Shaping an antibody against a tetratricopeptide repeat protein

How can a binder fit a surface that mixes positive charges, negative charges and aromatic rings? That is the problem posed by this site on a tetratricopeptide repeat protein from Planctomycetota, where several helices and their connecting loops present arginines and lysines among acids and tyrosines. A side chain that suits one residue may repel its neighbor.

The target sequence, possibly one domain of the protein: MSEIETLVAQQKWKRAQALLQRELLSSPTDHWVWFTLSLTYYEQKQYEQALECSKRAVQLQPDCPLALWHYAGALSMTGREEAAVAIWTVLLEMDIKQVAHGDCGEGMDWALRLINDVQYRLGRYFQRRGKTDLACAAFEKYLHNRAHGVESTYDQRPVKAYLAGTRVAR

The starting antibody Fv: VH: QVQLVQSGAEVKKPGSSVKVSCKASGGTFNSLIFSWVRQAPGQGLEWMGGIEAEFGTKNYAQKFQGRVTITADESSAYMELSSLRSEDTAVYYCATNEEWSGTEGLAYWGQGTLVTVSS VL: DIQMTQSPSTLSASVGDRVTITCRASQNVQRELAWYQQKPGKAPNLLIYKAYNLYTGVPSRFSGSGSGTEFTLTISSLQPDDLATYYCQQEYDDITFGQGTKVEVK

Binder residues carry H: for the heavy chain or L: for the light chain, numbered sequentially along each chain rather than by an antibody scheme. Target residues have no prefix. Every structure and binding effect here comes from computation, with nothing measured. Each round makes its swaps on the best design so far and is judged against it.

How does L:E32D compare with the starting design? It is predicted to bind more tightly, and the swap stays. This CDR-L1 acid keeps its salt bridge to R146 with a side chain one carbon shorter. Elsewhere, L:Y49 gains a hydrogen bond to Q11, while L:K50 nears the like-charged R146, H:E52 leaves P158 and H:E99 loses its bridge to K45. These mixed changes do not clearly explain the gain.

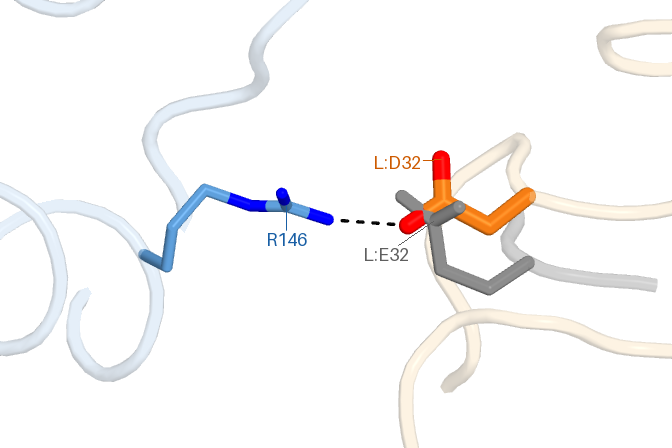
L:E32D beside R146, with the old side chain gray, the new one orange and the target blue. Here and below, any dashes link polar atoms that lie close in one sampled model; the text follows the consensus of the predictions, so the two can differ.

Is it true that H:N97Y with L:E91S weakens binding? No, the pair is predicted to strengthen it, and both are kept. In CDR-H3, the asparagine had no stable partner, whereas H:Y97 lies against D155 and hydrogen-bonds to it. In CDR-L3, serine removes a negative charge near D155 and bonds to R157 through its backbone, although H:E104 now approaches D155. Either swap could be responsible.

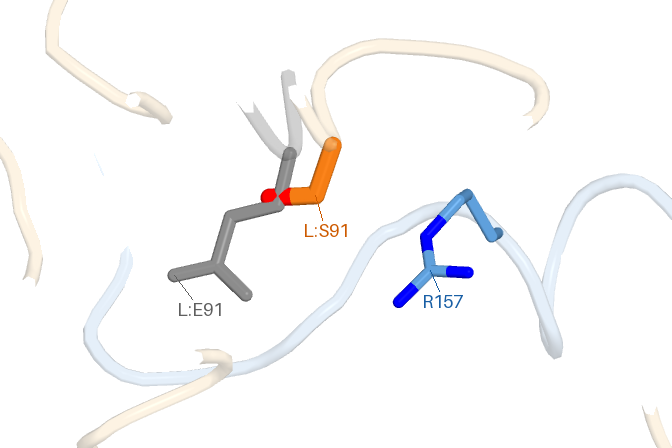
L:E91S beside R157.

Do L:T56R and L:I95P together help or hurt? They hurt predicted binding and are dropped. The CDR-L2 threonine hydrogen-bonded to Q11, but arginine only grazes Q11 and W13. Proline in CDR-L3 rests against R157, as isoleucine did. The lost bond may matter, though a stiffened loop could too.

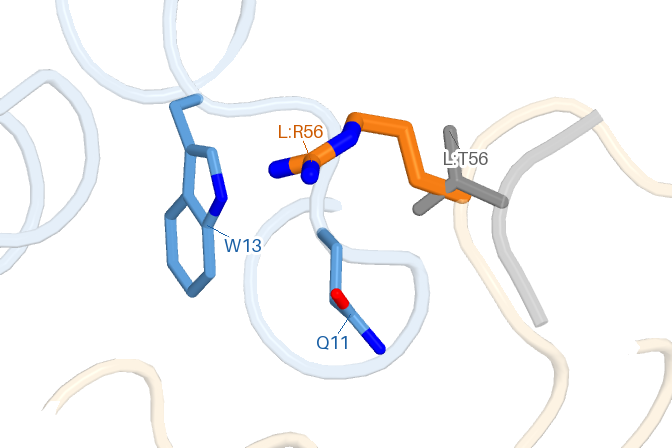
L:T56R with Q11 and W13.

How does the design with H:E98Y and L:Y92T compare? Its predicted affinity falls far short, so neither stays. Tyrosine at H:98 gives up a salt bridge to K45 and finds no lasting replacement. Threonine at L:92 loses the packing and backbone hydrogen bond with Q156, merely brushing R157 and K160. H:W100 also pulls away from Y120, R121 and R124, so the disturbance spreads despite some new contacts elsewhere.

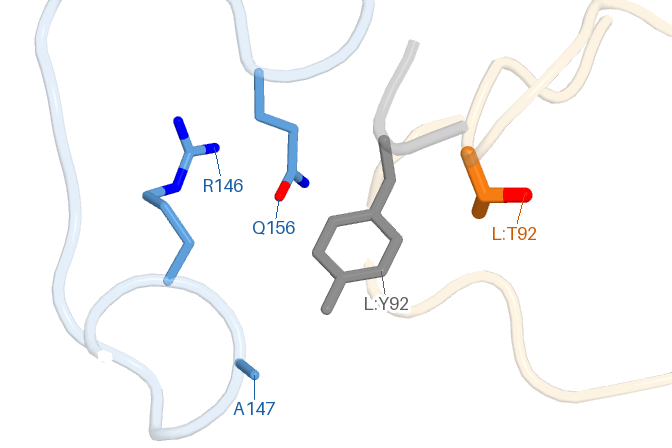
L:Y92T with R146, A147 and Q156.

True or false: does H:E52D loosen binding? False; predicted binding is roughly equal, and the swap is set aside. Both acids at this CDR-H2 position form a salt bridge with R124, which appears to accept either length.

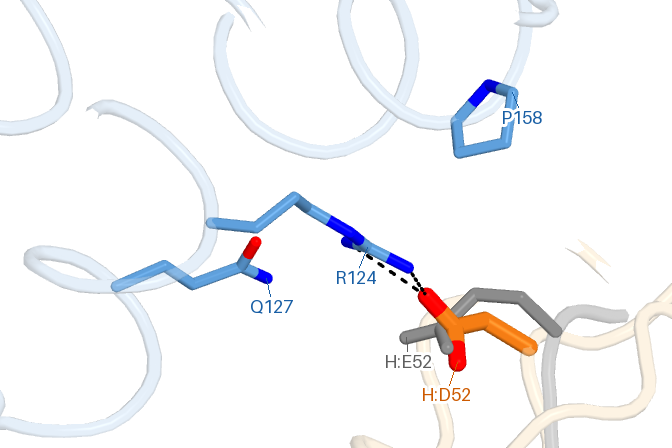
H:E52D with R124, Q127 and P158.

Do L:Q30L and L:R31S together hurt or help? Neither, in the prediction, and the pair is not adopted. Leucine trades the glutamine's hydrogen bonds to R146 for packing against G149, while L:Y92 picks up a bond to the R146 backbone. Serine replaces a salt bridge to E151 with hydrogen bonds, and L:D32 ends up near that acid. These CDR-L1 exchanges may simply balance.

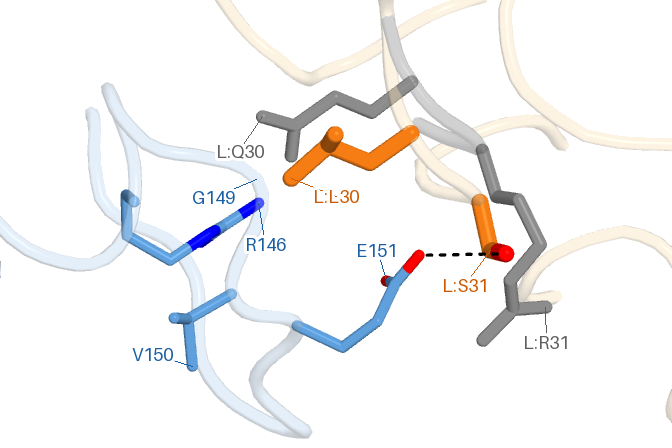
L:Q30L and L:R31S with R146, G149, V150 and E151.

How does L:R31S fare alone? Its computed affinity closely matches the best design so far, which keeps its arginine. Serine again hydrogen-bonds to E151 in place of the salt bridge, suggesting that a neutral polar partner suffices here.

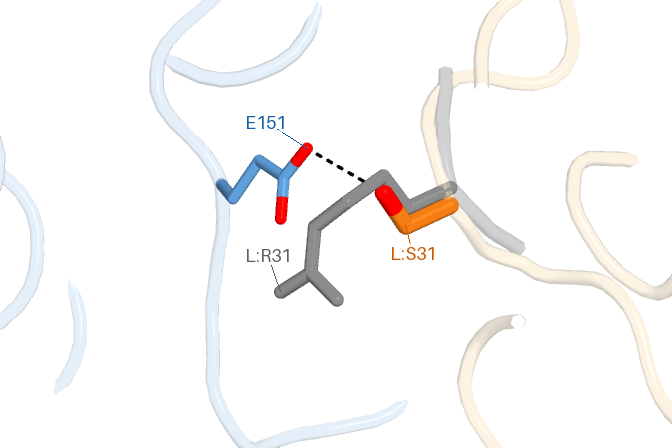
L:R31S beside E151.

Is it true that H:T103P binds less tightly? No, it is predicted to bind more tightly, and it is carried forward. Neither residue holds a steady contact with the target at this stage. Proline restricts the backbone and may settle CDR-H3 into a useful shape. Consistent with that, H:W100 gains a backbone hydrogen bond to Y42, and H:E104 withdraws from the like-charged D155. H:Y97 loses its packing on D155, while in CDR-H2, H:E54 gains a bridge to R124 and H:T57 reaches Y162.

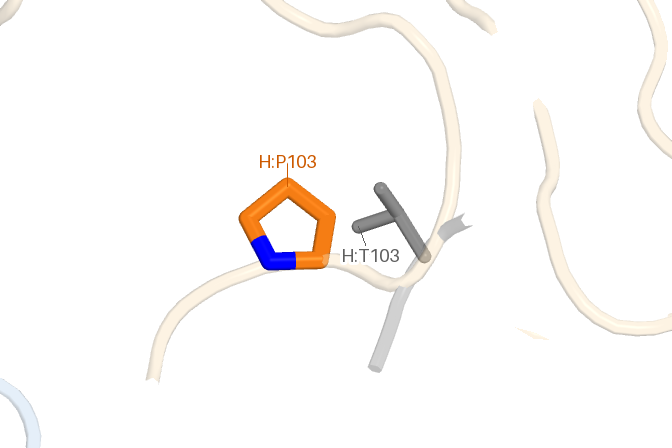
H:T103P, with no target residue near enough to be drawn.

Do H:E104N and L:S91E together help or hurt? They leave predicted binding about the same and are not kept. Asparagine hydrogen-bonds to the T153 backbone where glutamate packed against that residue. L:91 keeps its bond to R157, which uses the backbone and so needs no particular side chain. Removing one acid might offset restoring the other, but this round cannot separate them.

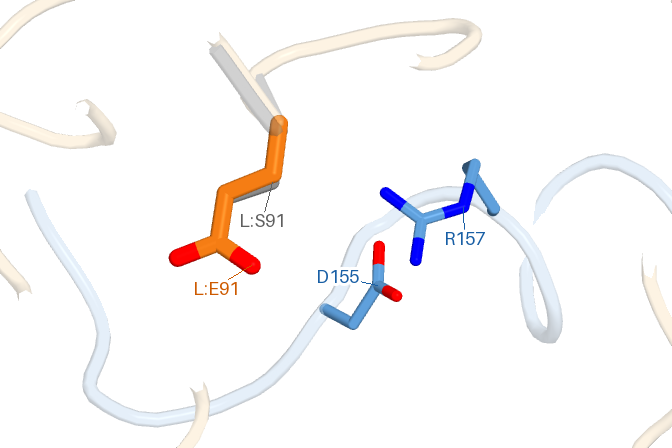
L:S91E with D155 and R157.

How does H:G102S with L:D94Y compare? The modelled affinity is about level, so the design stays as it was. Serine keeps the glycine's backbone bond to E43 and adds one from its hydroxyl. Tyrosine lies against R157, which aspartate scarcely reached. However, H:T57 loses A161 and Y162, and H:S101 loses Y42, perhaps cancelling the additions.

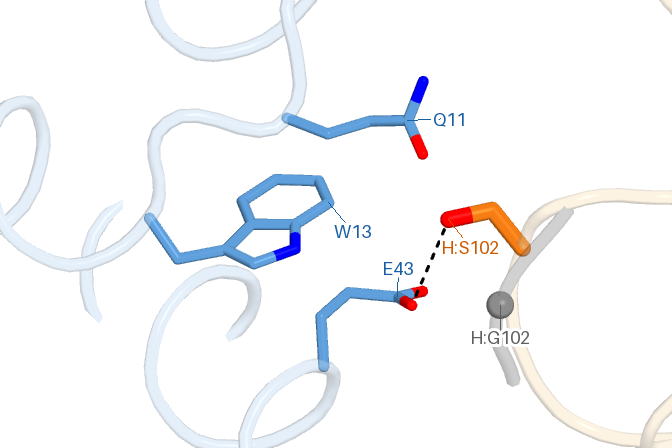
H:G102S with Q11, W13 and E43.

True or false: do H:F55T and L:T56F weaken binding? False; the prediction is roughly unchanged, and neither is retained. The smaller threonine at H:55 keeps contact with Q127 but loses R128, while nearby H:T57 gains contacts with Q127 and P158. Phenylalanine at L:56 packs against Q11 instead of hydrogen-bonding to it. That bond therefore looks replaceable, and its loss alone may not explain the earlier decline with arginine.

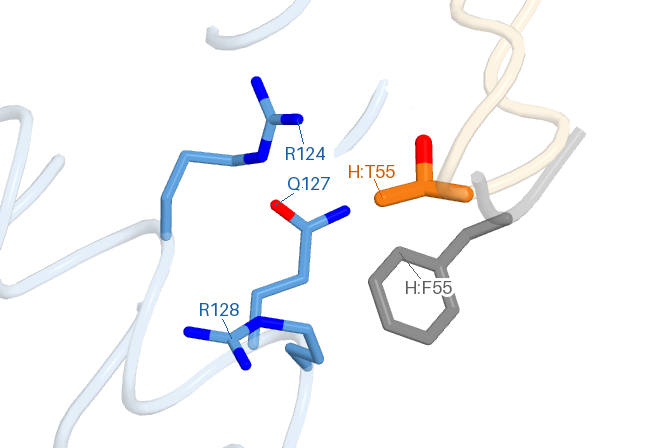
H:F55T with R124, Q127 and R128.

Does H:E98W hurt or help? It hurts predicted binding badly and is discarded. Tryptophan lies against K45 but cannot pair with its charge as glutamate did. Contacts with Y42, T153 and Q11 also disappear. This single swap isolates H:98, and both aromatics tried there accompany large losses, suggesting a need for the acid, a poor fit for bulky rings, or both.

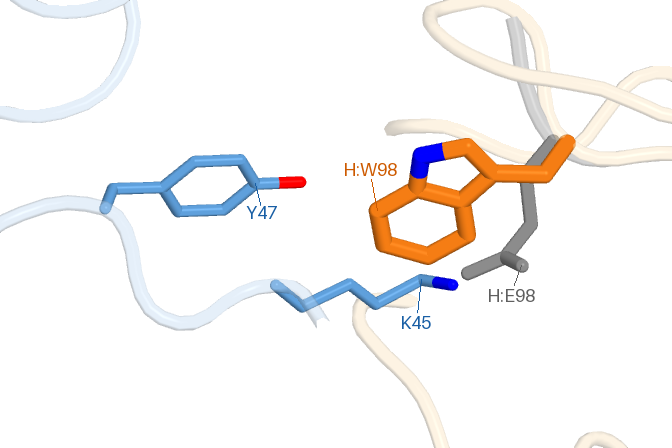
H:E98W with K45 and Y47.

How does H:S101L with L:Y92H compare? Its predicted affinity is far lower, and both are dropped. Serine touched only Y42, whereas leucine also presses against E43, K45 and Y47, possibly crowding charged groups with a nonpolar side chain. Histidine keeps the backbone bond to Q156 and adds another hydrogen bond. Contacts with R124, Y162 and Q11 are lost elsewhere. Either swap may be at fault, and extra contacts at the changed positions evidently need not help.

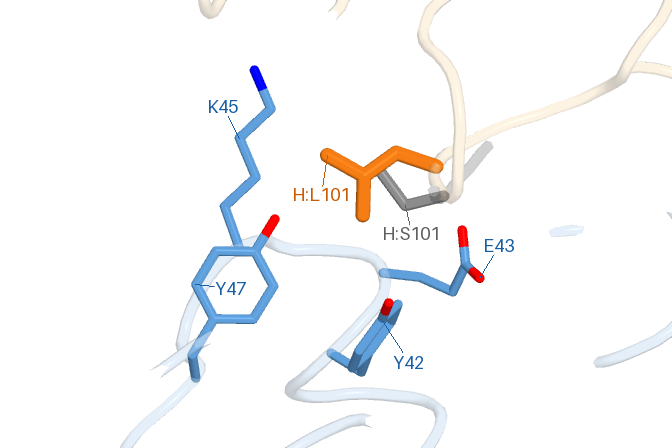
H:S101L with Y42, E43, K45 and Y47.

Is it true that H:E52D with L:Q30L binds less tightly? No, the pair is predicted to bind more tightly, and both are kept. Aspartate preserves the R124 salt bridge. Leucine gives up hydrogen bonds to R146 and packs against G149 and E151, while L:Y92 again bonds to the R146 backbone. H:W47 and H:N59 close on R157, though H:E54 loses R124 and H:T57 loses Y162. Both swaps appeared in neutral rounds before H:103 became proline, so the benefit may depend on their context.

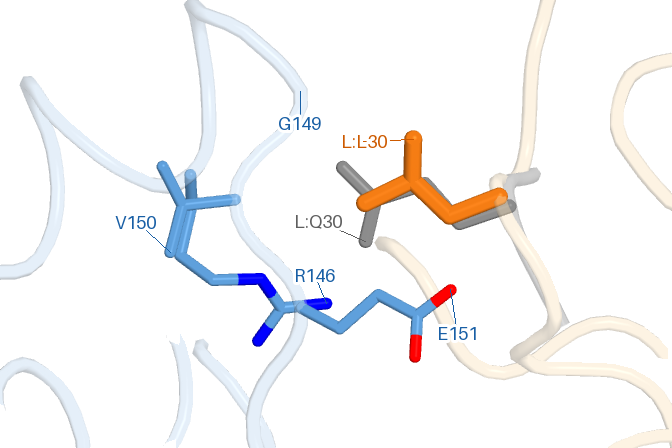
L:Q30L with R146, G149, V150 and E151.

Do H:I33N and L:L30Y together help or hurt? They hurt computed binding and are not kept. H:33 in CDR-H1 has only glancing contacts in either form. Tyrosine at L:30 keeps G149 and bonds to the A147 backbone, but loses E151. H:W47 and H:N59 leave R157, and H:Y97 loses its bond to D155. The larger ring may shift the fit, although H:I33N could also contribute.

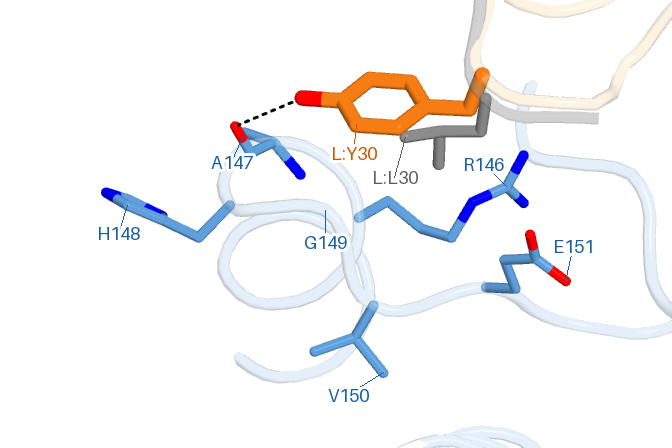
L:L30Y beside the target stretch from R146 to E151.

The best design overall carries H:E52D, H:N97Y, H:T103P, L:Q30L, L:E32D and L:E91S. It is predicted to bind far better than the start, with a confidently modelled interface.

Its sequence: VH: QVQLVQSGAEVKKPGSSVKVSCKASGGTFNSLIFSWVRQAPGQGLEWMGGIDAEFGTKNYAQKFQGRVTITADESSAYMELSSLRSEDTAVYYCATYEEWSGPEGLAYWGQGTLVTVSS VL: DIQMTQSPSTLSASVGDRVTITCRASQNVLRDLAWYQQKPGKAPNLLIYKAYNLYTGVPSRFSGSGSGTEFTLTISSLQPDDLATYYCQQSYDDITFGQGTKVEVK

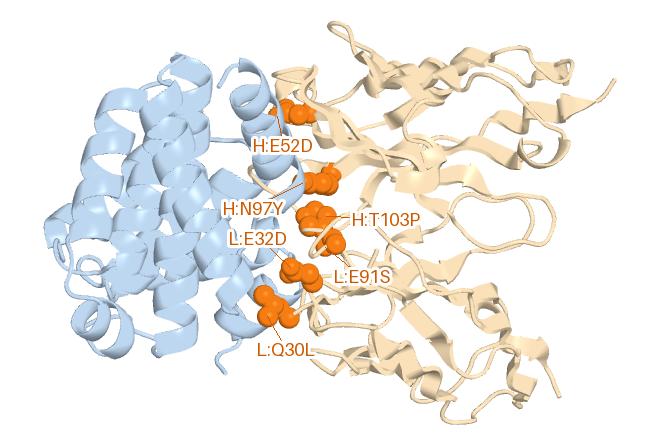
The whole final complex, with the target pale blue, the binder pale orange and side chains that differ from the start as orange spheres.

What does this target want from a binder? The predictions favor acids facing its positive charges: H:E98 at K45, L:D32 at R146, H:D52 and H:E99 at R124, H:E54 at R128 and L:D93 at K160. Single swaps support glutamate at H:98 and the shorter acid at L:32. They also favor proline at H:103, probably for loop shape.

The modelled interface rests on aromatics too. H:W100, never swapped, packs among M77, Y120, R121, R124 and Y154, while H:Y97 bonds to D155 and L:Y92 spans R146 and Q156. Leucine at L:30 suits the G149 and E151 loop in the final combination, and L:31 accepts arginine or serine.

Above all, the predictions argue against a bulky aromatic at H:98. With less certainty, since the swaps came in pairs, they discourage replacing L:Y92, enlarging H:S101, and the combinations L:T56R with L:I95P and H:I33N with L:L30Y.